Substitutions in a minibinder against a SarA/SarZ/Rot-like regulator

The target is a transcriptional regulator from Propionigenium maris with a SarA/SarZ/Rot-like helix-turn-helix domain, and the sequence used may be just one domain of the protein.

Target sequence: MVEILLKTDQLYKHLKEEYHLSRTDILLLCVVEKLKKATLYKLDESLSVDRSLIVRRIRELEREEYIYKTKEGRCNEIHLRSKANRVIREVKNCKWSLLEEGA

The site is mostly helical, taking in the target's N-terminal stretch from M1 to Y12, the segment from R23 to K36, the region from S46 to V49 and the C-terminal end from I88 onward. The binder has 64 residues and meets it through helices 2, 3 and 4.

Starting binder: QDEIEEALEEIGEENPEYSWVVSAAIFLLKSKKKKSKKFKRIIYKILKSGGGFEALFAVVILLL

This is the structural model for those sequences.
């Protein structure tokens, strides 16, 4: 357990230094990648959260070129740019290391 | 799994500013059907550690 918390904290500090992302921003990018059809509506509905907070973080991520939106019918879909994919890859590498247990 | 969801819900009720992270963790937990008892025990221990948001961050990463 302590090693897991240490490694995830090291991941966060690295991503904060490299990309200037908060923990919440990192997690939001990963959740968007996990959703097949990520929309602001689906994020708001599925996560049952303070909508103003989520909207504010998404707007900032768009401004910083981590994501872009396209209009698909009546919904705006959120898509990951390559910058976001690099962050997500580092998170997945950390997860993979943690799942190797005892490594 | 029900114990993990209850622990997550308790954290969300006590910390409204993290509620979206708790919701994400529950979503990810429900999207995975089979998890070992060891994995579930690790998640539960992290959530009960009192580590707050750092613990939630680790749990969401493990559930991805």
């Amino acid at each position: 357990m302590v090693e897991i918390l240490l490694k995830t904290d090291q991941l966060y500090k690295h991503l904060k230094e490299e990309y200037h992302l908060s923990r919440t921003d990192i997690l939001l990018l990963c959740v968007v990648e996990k959703l097949k059809k990520a929309t602001l509506y689906k994020l708001d509905e599925s996560l049952s959260v303070d909508r103003s907070l989520i909207v504010r973080r998404i707007r900032e991520l768009e401004r910083e070129e981590y994501i872009y939106k396209t209009k698909e019918g009546r919904c705006n879909e959120i898509h990951l740019r390559s910058k976001a994919n690099r962050v997500i890859r580092e998170v997945k590498n950390c997860k993979w290391s943690l799942l190797e247990e005892g490594a | 799994q029900d114990e993990i969801e209850e622990a997550l819900e308790e954290i969300g009720e006590e910390n409204p500013e993290y509620s979206w992270v708790v919701s994400a963790a529950i979503f990810l937990l429900k999207s995975k059907k089979k998890k070992s008892k060891k994995f579930k025990r690790i998640i539960y221990k992290i959530l009960k550690s009192g580590g707050g948001f750092e613990a939630l961050f680790a749990v969401v990463i493990l559930l991805l």

All structures here are models, and every outcome comes from a computed score for the interface, with no affinity measured. Each variant is compared with the template, the best design up to that point.

The first variant, K40E/F53Y, leaves predicted affinity essentially unchanged. Binder position 40 has no lasting contact with either charge. At 53, phenylalanine lies against the target's R23 and T24, while tyrosine keeps R23 and hydrogen bonds to T24, with no evident net benefit.

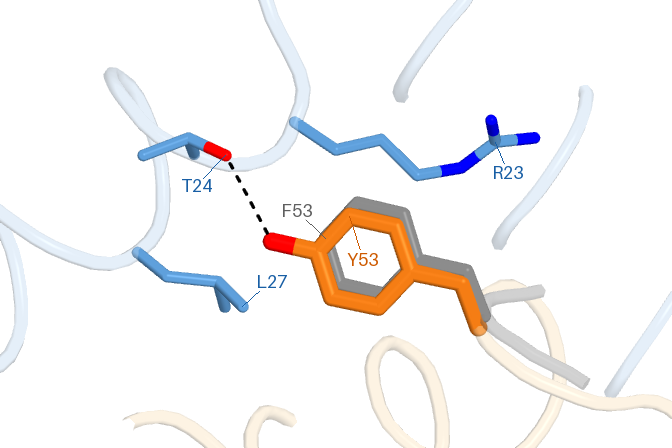
F53Y near target R23, T24 and L27, with the old side chain gray, the new one orange and target residues blue. Dashes in these pictures mark polar contacts in a single prediction; the description keeps to bonds found in a majority of the models.

I46L/V60Q is predicted to impair binding. Binder L46 retains the target's M1 and I4 and adds L5, and Q60 still meets target L27. Despite a few gains elsewhere, binder F57 loses target T8 and I26, and F53 loses R23. A polar amide beside a leucine may unsettle helix 4, though the two substitutions cannot be separated.

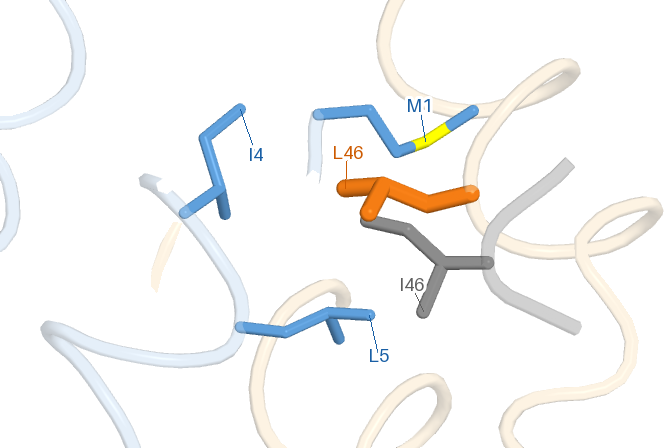
I46L with target M1, I4 and L5.

S31E alone has a neutral predicted effect. Neither serine nor glutamate holds a steady contact with the target in this template, so the added charge has no apparent partner.

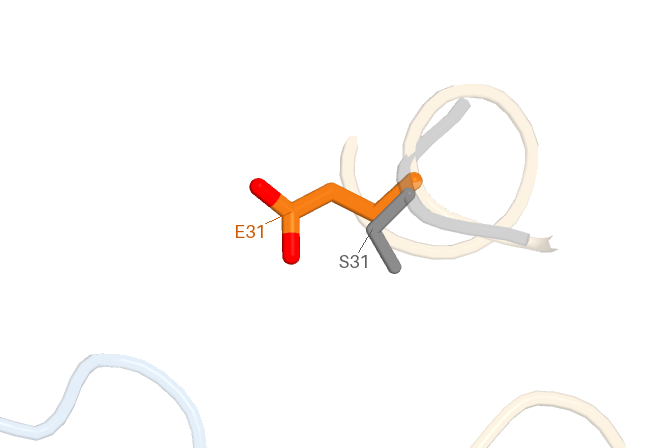
S31E, with no target residue near enough to draw.

With K38W, the score is again about level. The binder's lysine has no consistent contact, and tryptophan reaches A103, the target's last residue. A chain terminus probably offers too little surface to reward a large ring.

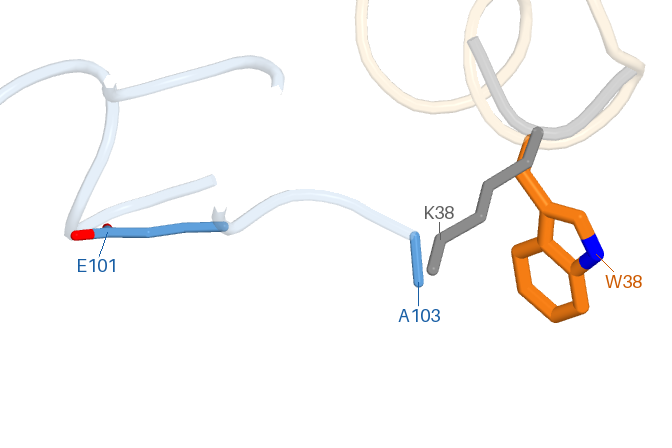
K38W with target E101 and A103.

For W20E, predicted affinity increases sharply. The binder's tryptophan spreads over target T24, L27, L28, L47, V49 and I54. Glutamate touches only T24, L27 and V49, but hydrogen bonds to T24. Nearby, binder A24 now reaches target L27, and the backbone hydrogen bond from binder S23 goes to target S48, where it previously went to L47. My reading is that the smaller side chain lets helix 2 seat better while supplying an acceptor for the threonine hydroxyl. This variant becomes the template.

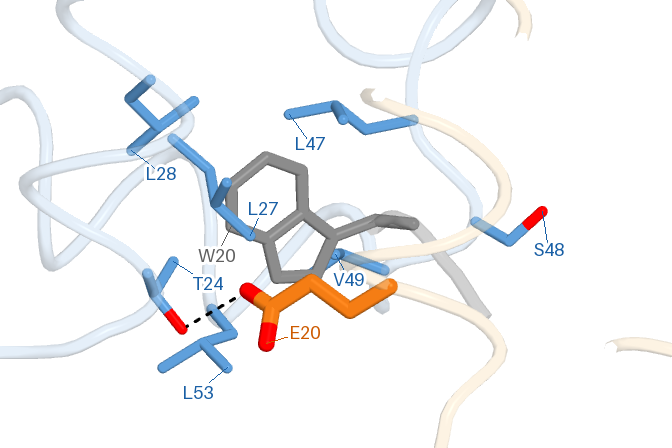
W20E among target T24, L27, L28, L47, S48, V49 and L53.

The predicted effect of K32W/I46M is negative. Tryptophan removes the binder lysine's like-charge approach to target K95 but finds no stable contact itself. M46 adds target L5 to M1 and I4, while binder I42 loses target G102 and S49 loses M1. Both replacements of I46 so far reach L5 in inferior variants, so helix 3 may prefer the β-branched residue, although neither is tested alone.

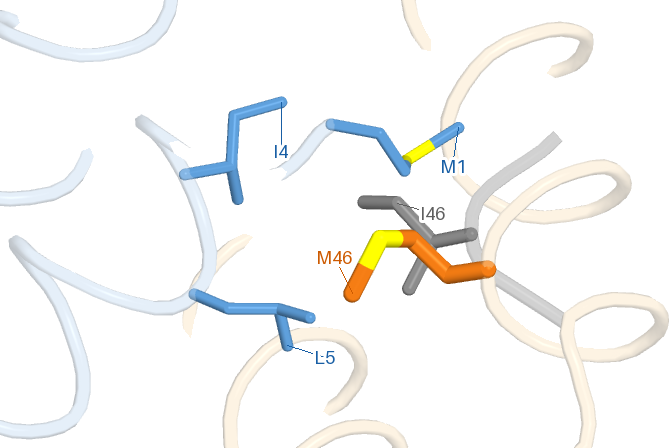
I46M with target M1, I4 and L5.

S23F/F53Y is computed to be strongly unfavorable. Binder F23 still lies against target L47 and S48, but the hydrogen bond to the S48 backbone is gone, as is the contact between binder A24 and target L27. Y53 keeps target R23 and gives up Y12. Since F53Y was tolerated in an earlier pair, I suspect mainly the exchange of a small hydroxyl for a bulky ring at 23.

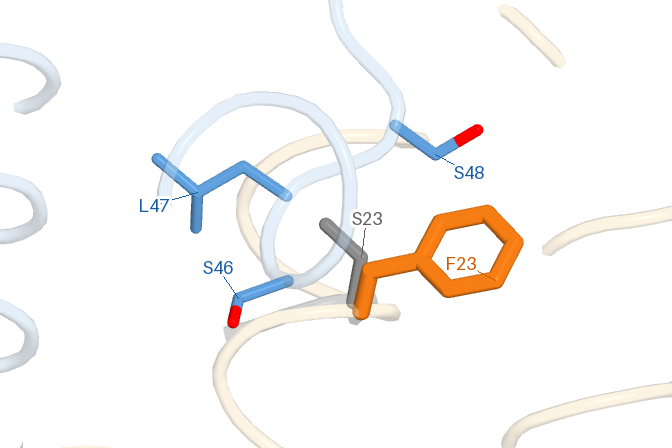
S23F beside target S46, L47 and S48.

L28A/I42V is far inferior by the score. Both substitutions shorten a hydrophobic binder side chain: A28 no longer reaches target K34, and V42 leaves G102 and only grazes I4. Binder I61 also loses target C94 and L98, and L62 loses L99, suggesting looser packing against the target's C-terminal helix.

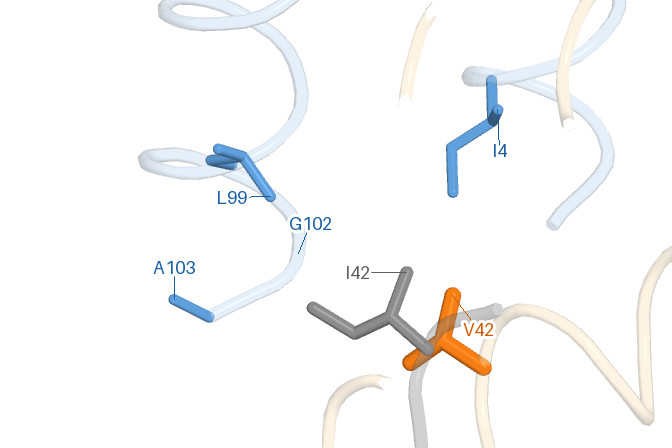
I42V with target I4, L99, G102 and A103.

A24K/S31E lowers predicted affinity steeply. The model cannot place this binder with confidence, so there are no new contacts to interpret. In the template, binder A24 sits against target L27 and S31 just brushes K34. S31E was harmless earlier, which points to the lysine, plausibly too long and too charged for alanine's nonpolar niche.

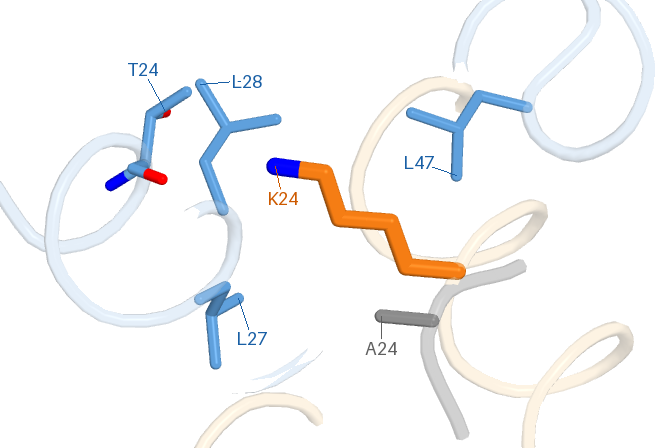
A24K with target T24, L27, L28 and L47.

F27V/K45R is predicted to improve binding. The binder's phenylalanine contacts target V31, K34, L35 and S46, whereas valine keeps just L35 and S46. R45 rests against target M1, which lysine hardly reached. On helix 4 and the tail, binder V60 gains target C30 and L64 gains E33. Less bulk at 27 may allow a closer fit, but the credit belongs to the pair, and both are carried forward.

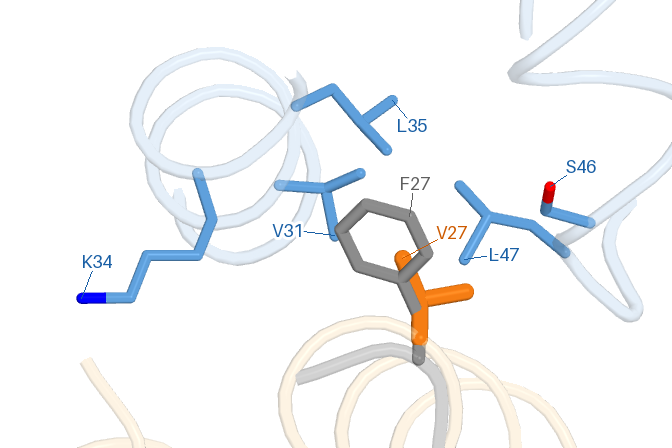
F27V with target V31, K34, L35, S46 and L47.

With A55H/V60P, the predicted effect is strongly negative, and no reliable binding pose emerges. In the template, binder A55 skims target L5, and V60 contacts L27 and C30. Proline lacks the amide hydrogen needed within a helix and probably distorts helix 4, while histidine may add crowding.

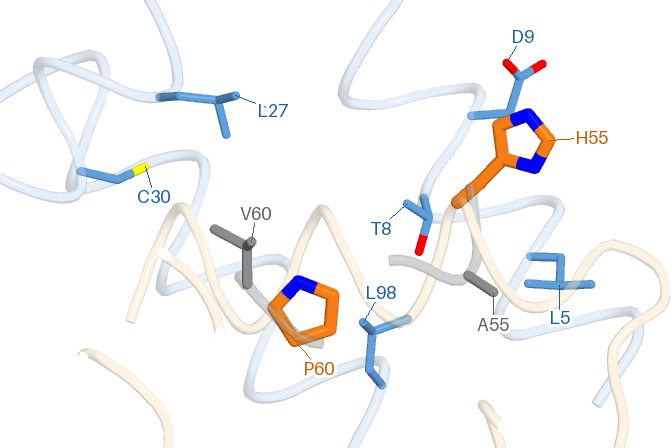
A55H/V60P laid onto the earlier design's pose, with target L5, T8, D9, L27, C30 and L98.

E20W/R45K, which restores two starting residues, is computed to be highly unfavorable. Binder K45 scarcely reaches target M1. W20 regains target L28 but forfeits the hydrogen bond to T24, while binder S23 loses S48 and A24 loses L27. This undoes the local changes seen with W20E, so position 20 is the likely main cause, even though helix 4 picks up contacts.

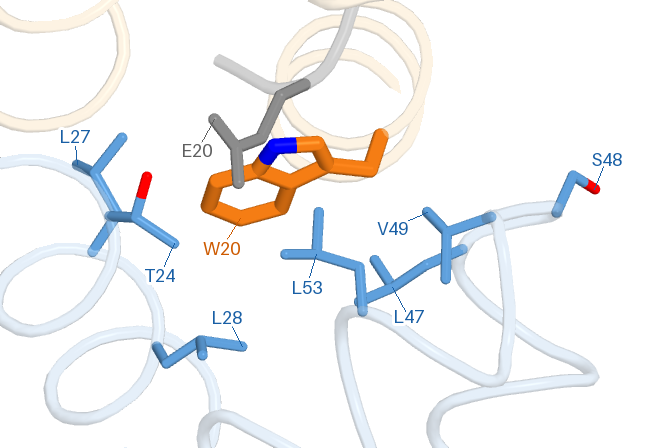
E20W among target T24, L27, L28, L47, S48, V49 and L53.

Predicted affinity increases with S31E/E54T. Binder E31 now lies along target K34 and L35, where serine only brushed K34. At 54, the old glutamate sits against target D9, acid beside acid; threonine removes that pairing and contacts L5 and T8 as well as D9. Relief of repulsion is an attractive explanation, given that S31E alone was neutral, but that was on another template and E31 may contribute here. Both substitutions enter the template.

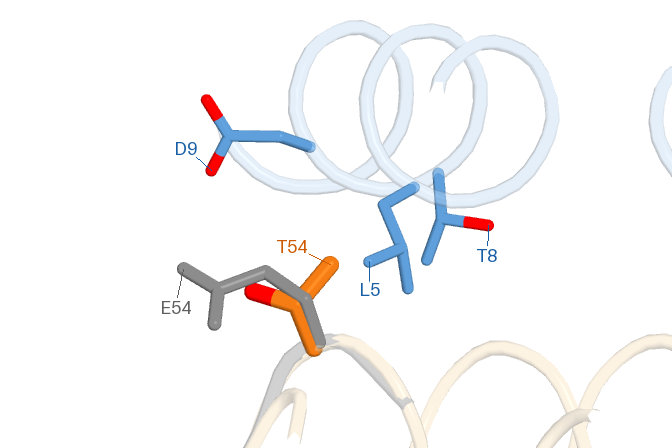
E54T with target L5, T8 and D9.

S19A/F39R makes little difference to the score. Binder position 19 is only marginally in touch with target S48 either way. R39 preserves phenylalanine's contact with target L99 but brings a positive charge near K95, a cost perhaps offset by binder I42 also reaching L99.

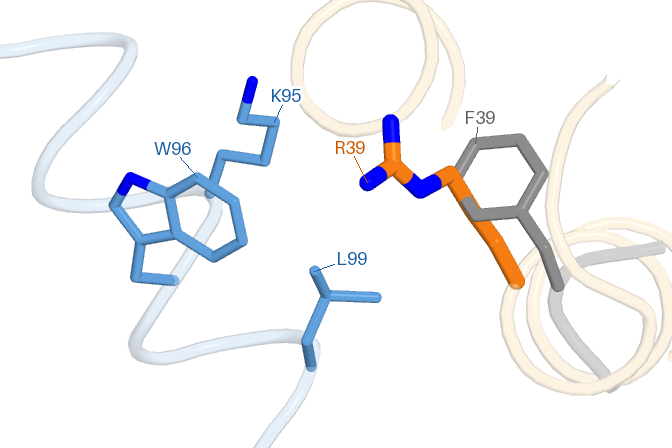
F39R with target K95, W96 and L99.

K30R/I42V is also computed to be neutral. Neither basic residue at binder position 30 engages the target steadily, and V42 maintains isoleucine's contact with target G102. This tolerance suggests that L28A did most of the damage in the earlier L28A/I42V variant, although the templates differ.

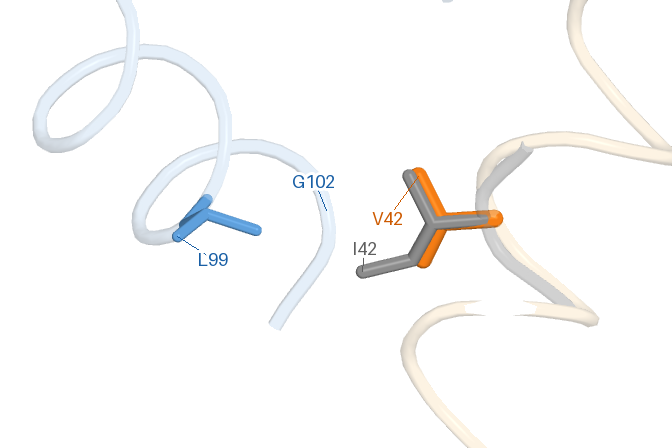
I42V with target L99 and G102.

L28E/E31Y is predicted to impair binding severely. Binder E28 retains target K34 but loses leucine's contact with V31, while Y31 touches the same K34 and L35 as the glutamate did. Helix 4 suffers too, with binder F53, V60 and I61 losing target Y12, C30 and T8, respectively. Both replacements of binder L28 occur in much poorer variants, so its hydrophobic bulk probably matters, though the tyrosine may share the blame.

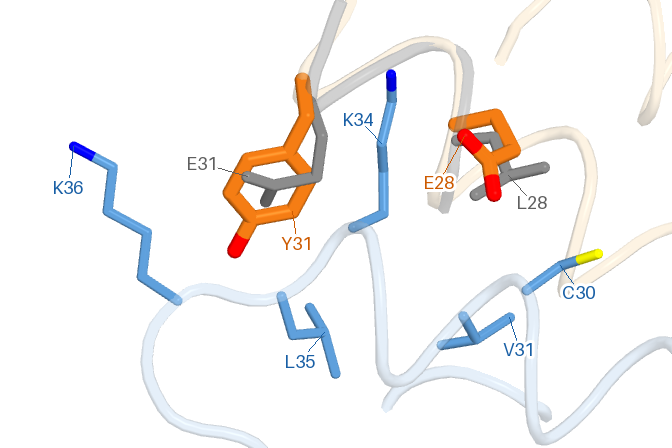
L28E/E31Y with target C30, V31, K34, L35 and K36.

The best design overall is therefore W20E/F27V/S31E/K45R/E54T, which is far superior to the start by the score and has a confidently predicted interface.

Final binder: QDEIEEALEEIGEENPEYSEVVSAAIVLLKEKKKKSKKFKRIIYRILKSGGGFTALFAVVILLL

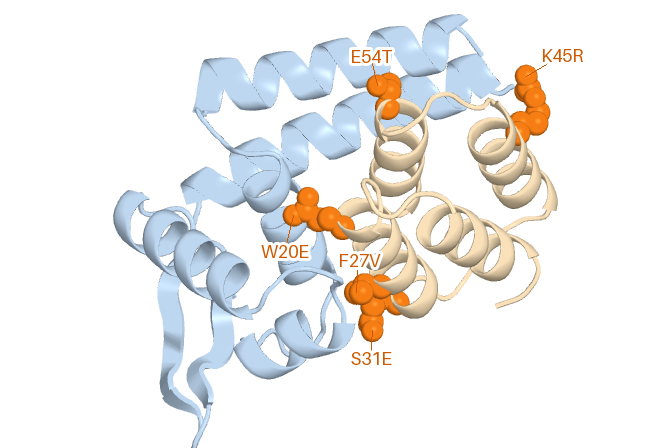
The final complex, with the target pale blue, the binder pale orange and side chains that differ from the start as orange spheres.

For this target, the predictions favor a helix 2 with modest side chains and well-placed polar groups. The clearest preference is glutamate over tryptophan at binder position 20, where it hydrogen bonds to target T24. Paired substitutions suggest keeping binder S23 for the target's S48 backbone, a small A24 against L27, and a hydrophobic L28 against V31 and K34. Binder V27 and E31 sit comfortably beside target L35.

Helix 4 supplies a broad, mostly nonpolar face. Binder F53 meets target Y12 and R23, F57 spans T8, Y12, I26 and L27, and V60 covers L27 and C30. Binder I61, L62 and L64 engage the target's C-terminal helix, although these three and F57 are never varied. A neutral threonine at binder position 54 appears to suit target D9, and on helix 3 the favored combination includes R45 and I46 by target M1.

The predictions argue against bulk at binder positions 20, 23 and 24, a shortened or charged residue at 28, and proline or glutamine at 60, with only position 20 established by a single substitution. Changes at the peripheral binder positions 19, 30, 38, 39 and 40 bring no evident gain, and extra contacts alone are a poor guide to predicted affinity.